Mutating a nanobody against a Paracoccaceae DUF6455 protein

The starting design is a 119-residue nanobody that sits against a largely helical surface of its target, a DUF6455 domain-containing protein from Paracoccaceae. All structures and binding outcomes here are computed, not measured.

Target: MGIAVHGDLYFWVTRGIARRAGVSIDAAMHDGRLPRAAFLRMVERCQACPRAEDCLTYLAYPRGADPSRAGKPCQNALILAELRALAPAVTE

Starting design: QVQLVESGGGLVQAGGSLRLSCAASGSISSNYSMGWYRQAPGKQRELVATIFDAGIELYADSVKGRFTISRDNAKNTVYLQMNSLKPEDTAVYYCRHIELDGYGFIEYWGQGTQVTVSS

Co-folded model of the target and the binder:
Amino acid sequence: MGIAVHGDLYFWVTRGIARRAGVSIDAAMHDGRLPRAAFLRMVERCQACPRAEDCLTYLAYPRGADPSRAGKPCQNALILAELRALAPAVTE
Amino acid sequence: QVQLVESGGGLVQAGGSLRLSCAASGSISSNYSMGWYRQAPGKQRELVATIFDAGIELYADSVKGRFTISRDNAKNTVYLQMNSLKPEDTAVYYCRHIELDGYGFIEYWGQGTQVTVSS
């Protein structure tokens, strides 16, 4: 299971962290909850995050504690929480 | 500490408009979301709209296209323009400011303002 080694690696990390927080980025963009500009800002935050490599490793091979939830909050935690709060009632 | 002062609620006929204001004072972090939740009788509080420090706006499906959130950075005030109001928009609207600190989320809530939409 290779981690993609192309220019959208942080797109993949951002999507993976969101999924672990209960948010499908693709669904949120499709249903209009998440503008593309907002997603690009989330990717920028992951790219600048000192824990990005740990998150990448964890997403590829989950072992131990999720780095995005250990210690300091993920820089995208606020927008992910708000996206969860906006989830359609039919998510069940 | 952040203190929130909200205003603008009231009674309005269906199809009408109201504008809510929420002024934030005190020390504000650079990573925040500020906006509104609402709670109708017998229902859970739900997020209506919120705006982030970078100007990104998120809306609930039920208000998209009818409500617009905006921020006046000079006044640290967030506005919710509510157009084409429907009876189902009737609720207590609470201003909410949430920000990250070094150890988690900190939430601040206003006192709430009643919005009543008559048919």
């Amino acid at each position: 299971m290779g981690i993609a080694v192309h220019g959208d690696l942080y797109f993949w990390v951002t999507r993976g962290i969101a999924r672990r927080a209960g948010v499908s980025i693709d669904a949120a963009m499709h249903d209009g909850r998440l503008p593309r500009a907002a997603f690009l800002r989330m990717v920028e935050r992951c790219q600048a995050c000192p824990r990005a490599e740990d998150c990448l490793t964890y997403l590829a091979y989950p072992r131990g504690a999720d780095p995005s939830r250990a210690g300091k909050p993920c820089q995208n935690a606020l927008i992910l929480a708000e996206l969860r709060a906006l989830a359609p009632a039919v998510t069940e | 500490q952040v203190q929130l002062v909200e205003s603008g609620g009231g009674l309005v006929q269906a199809g009408g408009s109201l504008r809510l204001s929420c002024a934030a004072s005190g020390s504000i972090s650079s990573n925040y979301s500020m906006g509104w939740y609402r709670q109708a009788p017998g229902k859970q509080r739900e997020l209506v709209a919120t705006i982030f420090d970078a100007g990104i706006e998120l809306y609930a499906d039920s208000v998209k296209g009818r409500f617009t959130i905006s921020r006046d950075n000079a006044k640290n005030t967030v506005y919710l323009q509510m157009n084409s109001l429907k009876p189902e928009d009737t609720a207590v609207y609470y201003c909410r400011h949430i920000e990250l600190d070094g150890y988690g989320f900190i939430e601040y809530w206003g006192q709430g303002t009643q919005v009543t939409v008559s048919s």

Numbering runs sequentially along each chain, without an antibody scheme. The binder's Ser33, Thr50 and Arg96 surround target Glu82, while its Leu47, Phe52, Leu58, Ile98, Leu100 and Phe105 cover nearby hydrophobic surface. Residues belong to the binder unless assigned to the target.

In CDR1, Asn31 grazes the target and Ser33 hydrogen-bonds to target Glu82. In CDR2, Ile56 rests on target Ala38 and Arg41. What happens to affinity with N31H+S33N+I56D?

Result: Predicted affinity falls sharply, and no reliable pose emerges. Disturbing the Ser33 hydrogen bond may contribute, but no mutation is isolated.

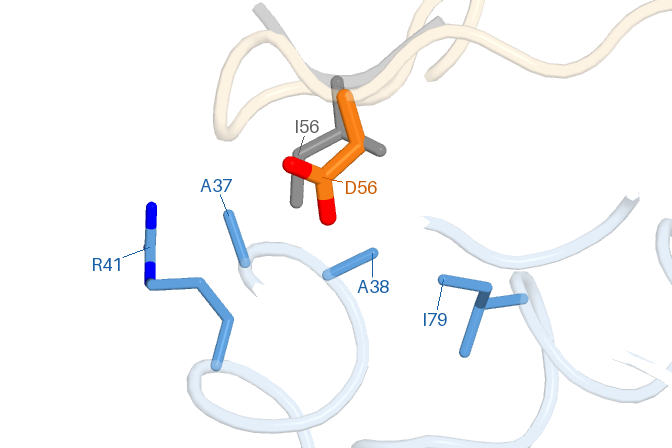
I56D overlaid on the earlier pose near target Ala38 and Arg41, with the old side chain gray, the new orange and target residues blue. Dashes in these pictures mark polar contacts in a single prediction; the text follows the consensus of the predictions, so the two can differ.

Leu58 in CDR2 lies against target Leu83 and Leu86, and Arg96 in CDR3 forms a salt bridge with target Glu82. Would ordering L58G+R96Y give a better binder?

Result: No, a far worse one is predicted, with uncertain placement. Losing both hydrophobic cover and a charge pair is the likely cause.

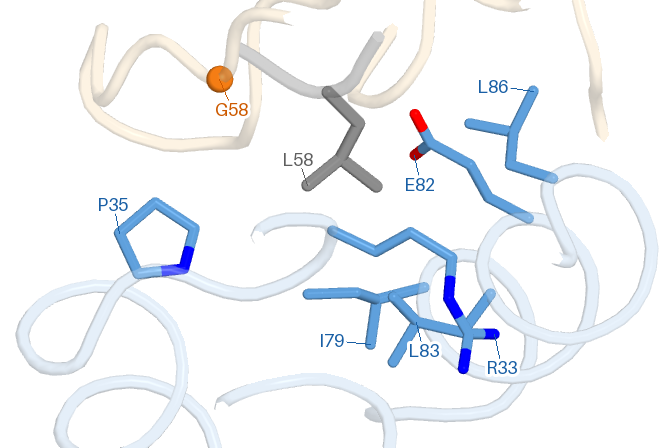
L58G beside target Leu83 and Leu86.

Asp53 in CDR2 forms a salt bridge with target Arg45. Does D53Q gain or lose affinity against the baseline, the best design so far?

Result: It loses much of its predicted affinity and finds no convincing pose. Glutamine is longer and uncharged, but the contacts cannot show which difference matters.

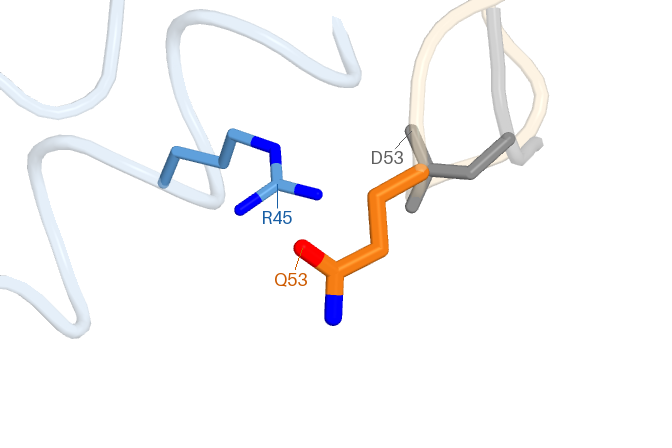
D53Q beside target Arg45.

Leu58 covers target Leu83 and Leu86, and neighboring Tyr59 brushes the latter. Does L58R+Y59F do anything to binding?

Result: Yes, it greatly weakens modelled binding, leaving the pose unresolved. Charged arginine probably suits the target's leucines poorly, though Y59F may contribute.

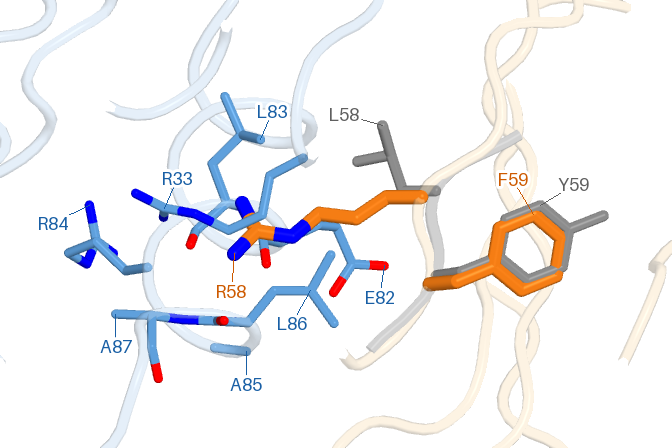
L58R+Y59F overlaid on the earlier pose near target Leu83 and Leu86.

Asp53 pairs with target Arg45, and Ile56 leans on target Ala38 and Arg41. How should D53N+I56T rank against the baseline?

Result: Above it in predicted binding, so this variant becomes the baseline. Asn53 makes no lasting contact, and Thr56 only skims target Ala38, Arg41 and Ile79. These sparser contacts do not explain the gain, but the Asp53 salt bridge is evidently dispensable here.

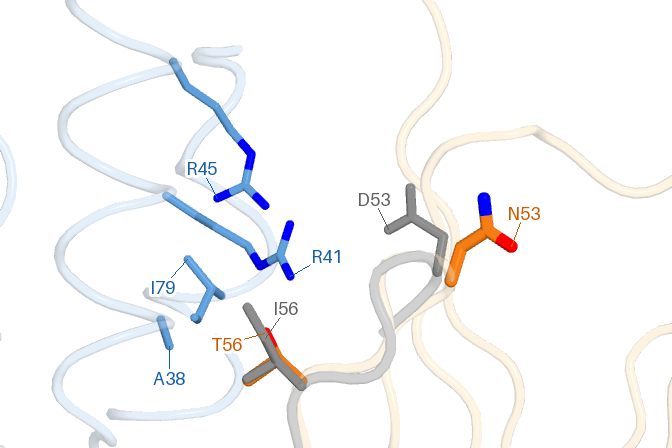
D53N+I56T near target Ala38, Arg41 and Arg45.

Leu100 in CDR3 rests on target Pro73. What happens to affinity with L100M?

Result: Predicted affinity holds steady, and the baseline keeps leucine. Met100 meets the same proline, suggesting that either hydrophobic side chain serves.

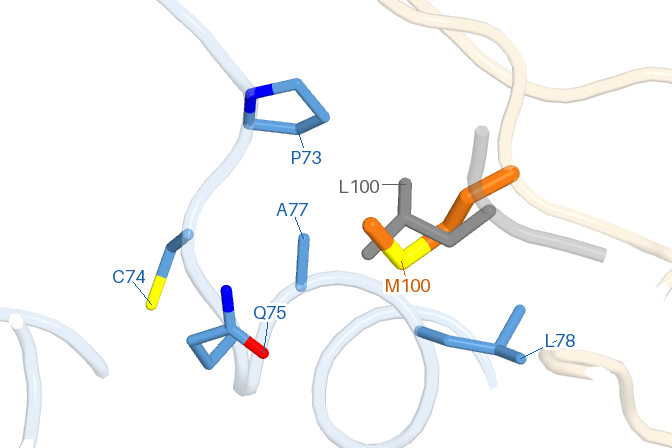
L100M near target Pro73 and Leu78.

Leu58 still contacts target Leu83 and Leu86. Would L58V give a better binder?

Result: No, it is predicted to be much worse and cannot be placed reliably. Valine is hydrophobic too, but probably too short to fill leucine's space.

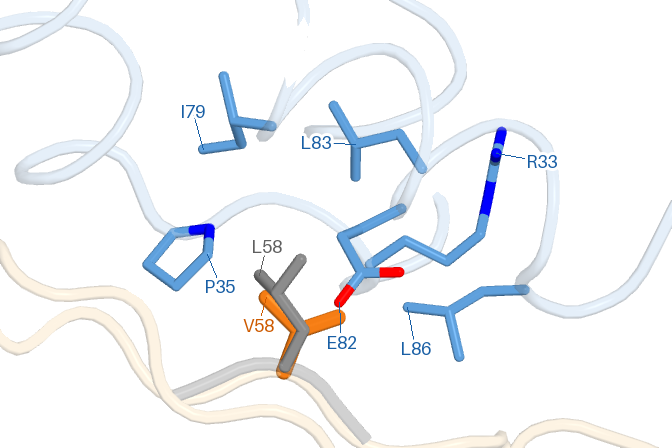
L58V overlaid on the earlier pose near target Leu83 and Leu86.

Tyr32 in CDR1 grazes target Leu78. In CDR3, Tyr103 has no consistent contact, while Phe105 covers target Ala77, Leu78 and Ala81. Does Y32E+Y103H+F105W gain or lose affinity?

Result: It loses heavily in the prediction, with no dependable pose. The larger tryptophan may crowd the target helix, although either accompanying mutation could be responsible.

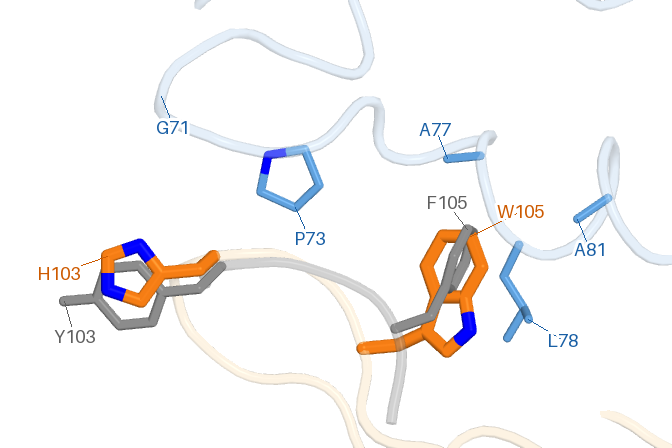
Y103H+F105W near target Pro73, Ala77, Leu78 and Ala81.

In CDR2, Phe52 presses against target Leu78, Ile79 and Glu82, and Glu57 brushes target Pro35. Does F52L+E57P affect binding at all?

Result: Yes, computed binding is far weaker and the pose is uncertain. Proline may distort the CDR2 backbone, but this variant cannot separate the two mutations.

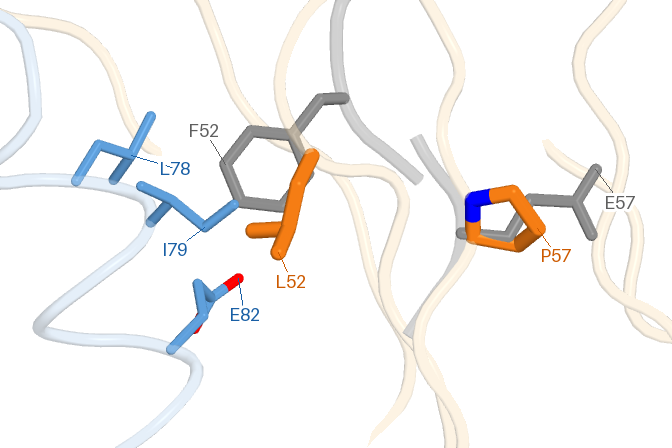
F52L+E57P overlaid on the earlier pose near target Leu78, Ile79 and Glu82.

Thr56 lightly touches target Ala38, Arg41 and Ile79. Where should T56V rank against the baseline?

Result: Far below it in predicted binding, without a credible pose. Valine replaces threonine's hydroxyl with a methyl, so the hydroxyl seems useful, though such faint contacts do not explain so large a loss.

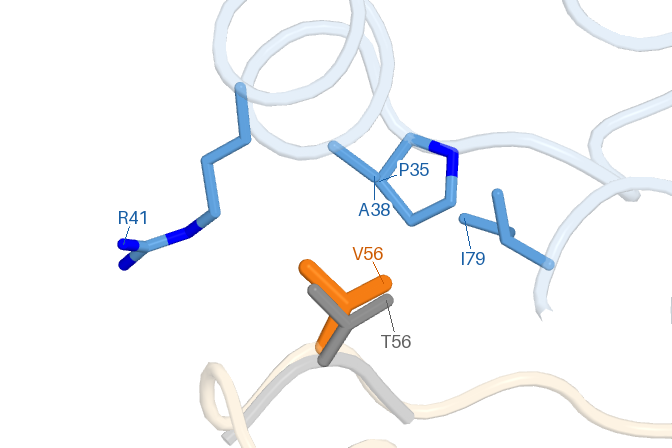
T56V overlaid on the earlier pose near target Ala38, Arg41 and Ile79.

Phe52 contacts target Leu78, Ile79 and Glu82. In CDR3, Ile98 rests on target Leu78, and Gly102 skims target Lys72 and Pro73. What happens to affinity with F52L+I98L+G102T?

Result: Predicted affinity rises, and all three mutations join the baseline. Leu52 keeps contact with target Leu78 and Ile79, Leu98 reaches target Leu78 and Glu82, and Thr102 grazes target Pro73. The leucines may fit the helix better, though no mutation can be credited alone. Since F52L is tolerated here, E57P becomes the likelier cause of the F52L+E57P loss.

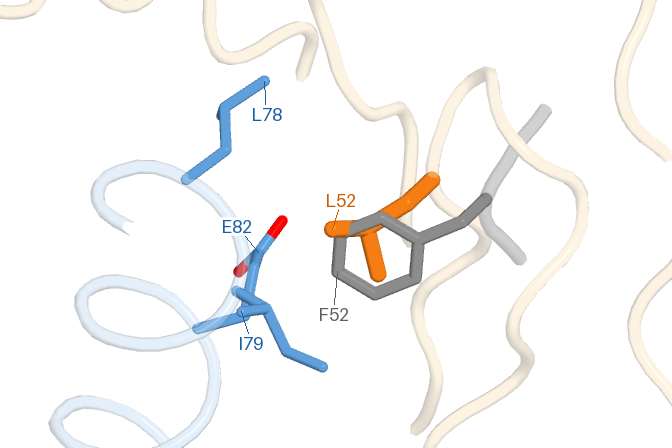
F52L beside target Leu78, Ile79 and Glu82.

Ala54 in CDR2 just reaches target Arg45. Would ordering A54D give a better binder?

Result: Yes, a better binder is predicted, and it becomes the baseline. Asp54 forms salt bridges with target Arg41 and Arg45. These arginines lie a helical turn apart, and placing a negative charge within reach of both probably explains the gain.

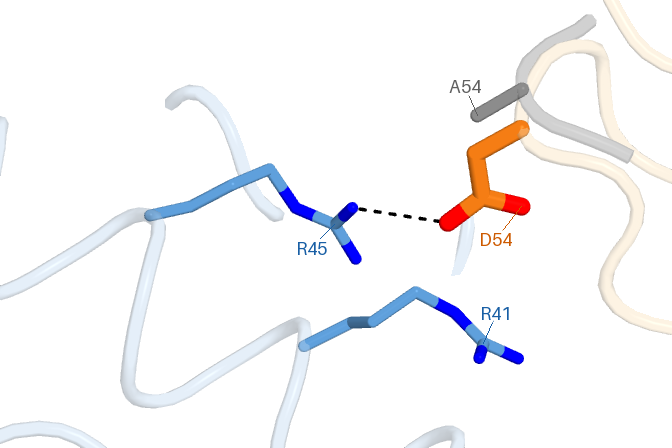
A54D beside target Arg41 and Arg45.

Ser33 sits against target Leu78 and hydrogen-bonds to target Glu82. Does S33W gain or lose affinity?

Result: It loses a great deal of predicted affinity, and no clear pose remains. Tryptophan is probably too bulky to fit here or reproduce serine's hydrogen bond.

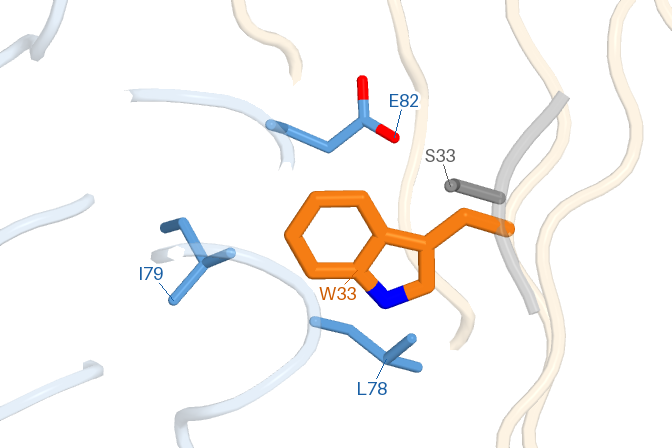
S33W beside target Leu78, Ile79 and Glu82.

Asn31 brushes target Leu78, Ser33 bonds to target Glu82, and Thr56 now hydrogen-bonds to target Arg41. Does N31L+S33R+T56E do anything to binding?

Result: Yes, it severely weakens predicted binding, leaving placement in doubt. Arg33 and Glu56 look complementary to the target in charge, but may be too long to replace short hydrogen-bonding residues. N31L could also contribute.

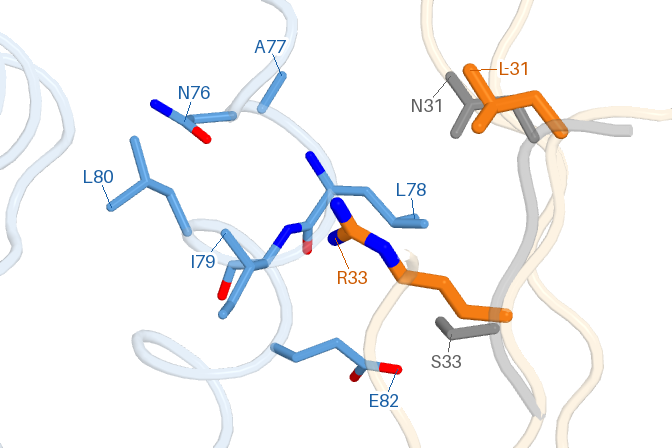
N31L+S33R overlaid on the earlier pose near target Leu78 and Glu82.

Tyr32 skims target Leu78, Leu58 covers target Leu83 and Leu86, and Arg96 pairs with target Glu82. How should Y32L+L58Y+R96K rank against the baseline?

Result: Far below it in modelled binding, with no trustworthy pose. Tyrosine may overfill leucine's space, and lysine keeps arginine's charge but not its hydrogen-bonding geometry. Each mutation's share is unknown.

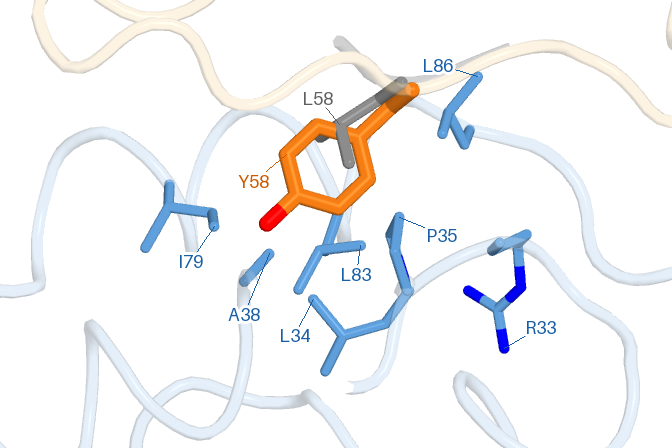
L58Y overlaid on the earlier pose near target Leu83 and Leu86.

Ser33 touches target Leu78, and both it and Thr50 in CDR2 hydrogen-bond to target Glu82. What happens to affinity with S33F+T50R?

Result: Predicted affinity falls steeply, and the binder shifts. Phe33 touches target Leu78, while Arg50 forms a salt bridge with target Glu82. Tyr37 gains a hydrogen bond to that glutamate and contact with target Ala85, and Arg96 bonds to the backbone of target Ala81. However, Leu47 leaves target Ala85 and Leu86, and Leu52 leaves target Leu78. The new contacts apparently cannot repay the lost hydrophobic fit and hydroxyl bonds.

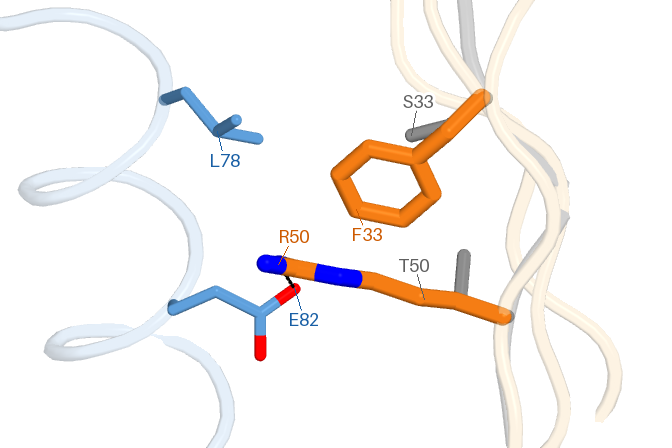
S33F+T50R near target Leu78 and Glu82, with the old binder overlaid on the new pose.

Thr56 hydrogen-bonds to target Arg41, and Tyr59 grazes target Leu86. Would T56V+Y59V give a better binder?

Result: No, a worse one is predicted. Val56 rests on target Ala38, Val59 still grazes target Leu86, and Ser33 and Leu58 add contact with target Glu82. Losing the Thr56 hydroxyl is a plausible cause, consistent with T56V alone.

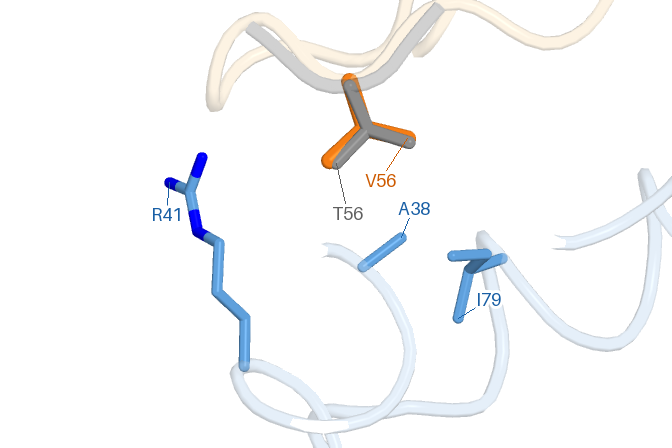
T56V beside target Ala38, Arg41 and Ile79.

The best design overall carries F52L+D53N+A54D+I56T+I98L+G102T. It is predicted to bind far better than the start, with a confidently modelled interface.

Final design: QVQLVESGGGLVQAGGSLRLSCAASGSISSNYSMGWYRQAPGKQRELVATILNDGTELYADSVKGRFTISRDNAKNTVYLQMNSLKPEDTAVYYCRHLELDTYGFIEYWGQGTQVTVSS

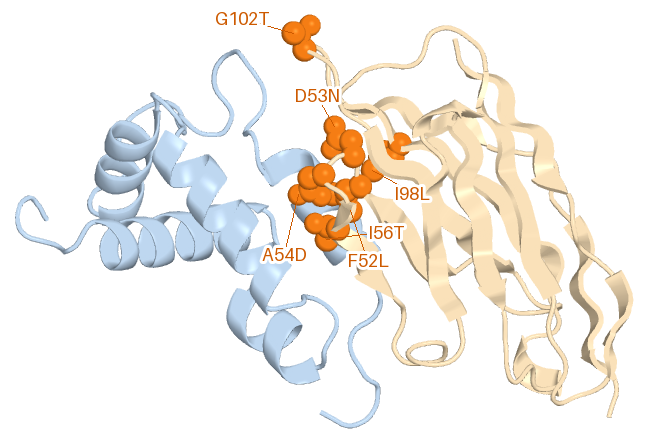
The final complex, with the target pale blue, the binder pale orange and side chains that differ from the start as orange spheres.

The predictions favor a binder that meets target Glu82 with small hydroxyl side chains at Ser33 and Thr50 and a positive charge at Arg96. They also favor an acidic Asp54 facing target Arg41 and Arg45, supported by the Thr56 hydroxyl. Framework Lys64 adds a hydrogen bond to the backbone of target Gly32.

Around these polar contacts, the favored side chains are hydrophobic and closely sized: Leu52, Leu98 and Phe105 around target Leu78, Leu58 on target Leu83 and Leu86, and framework Leu47 on target Ala85 and Leu86. Binder position 100 accepts leucine or methionine.

Single mutations argue against tryptophan at binder position 33, glutamine at 53, and valine at 56 or 58. Combined mutations warn, less directly, against other replacements of Ser33, Leu58 or Arg96, proline at 57, and arginine at 50, even when it adds a salt bridge.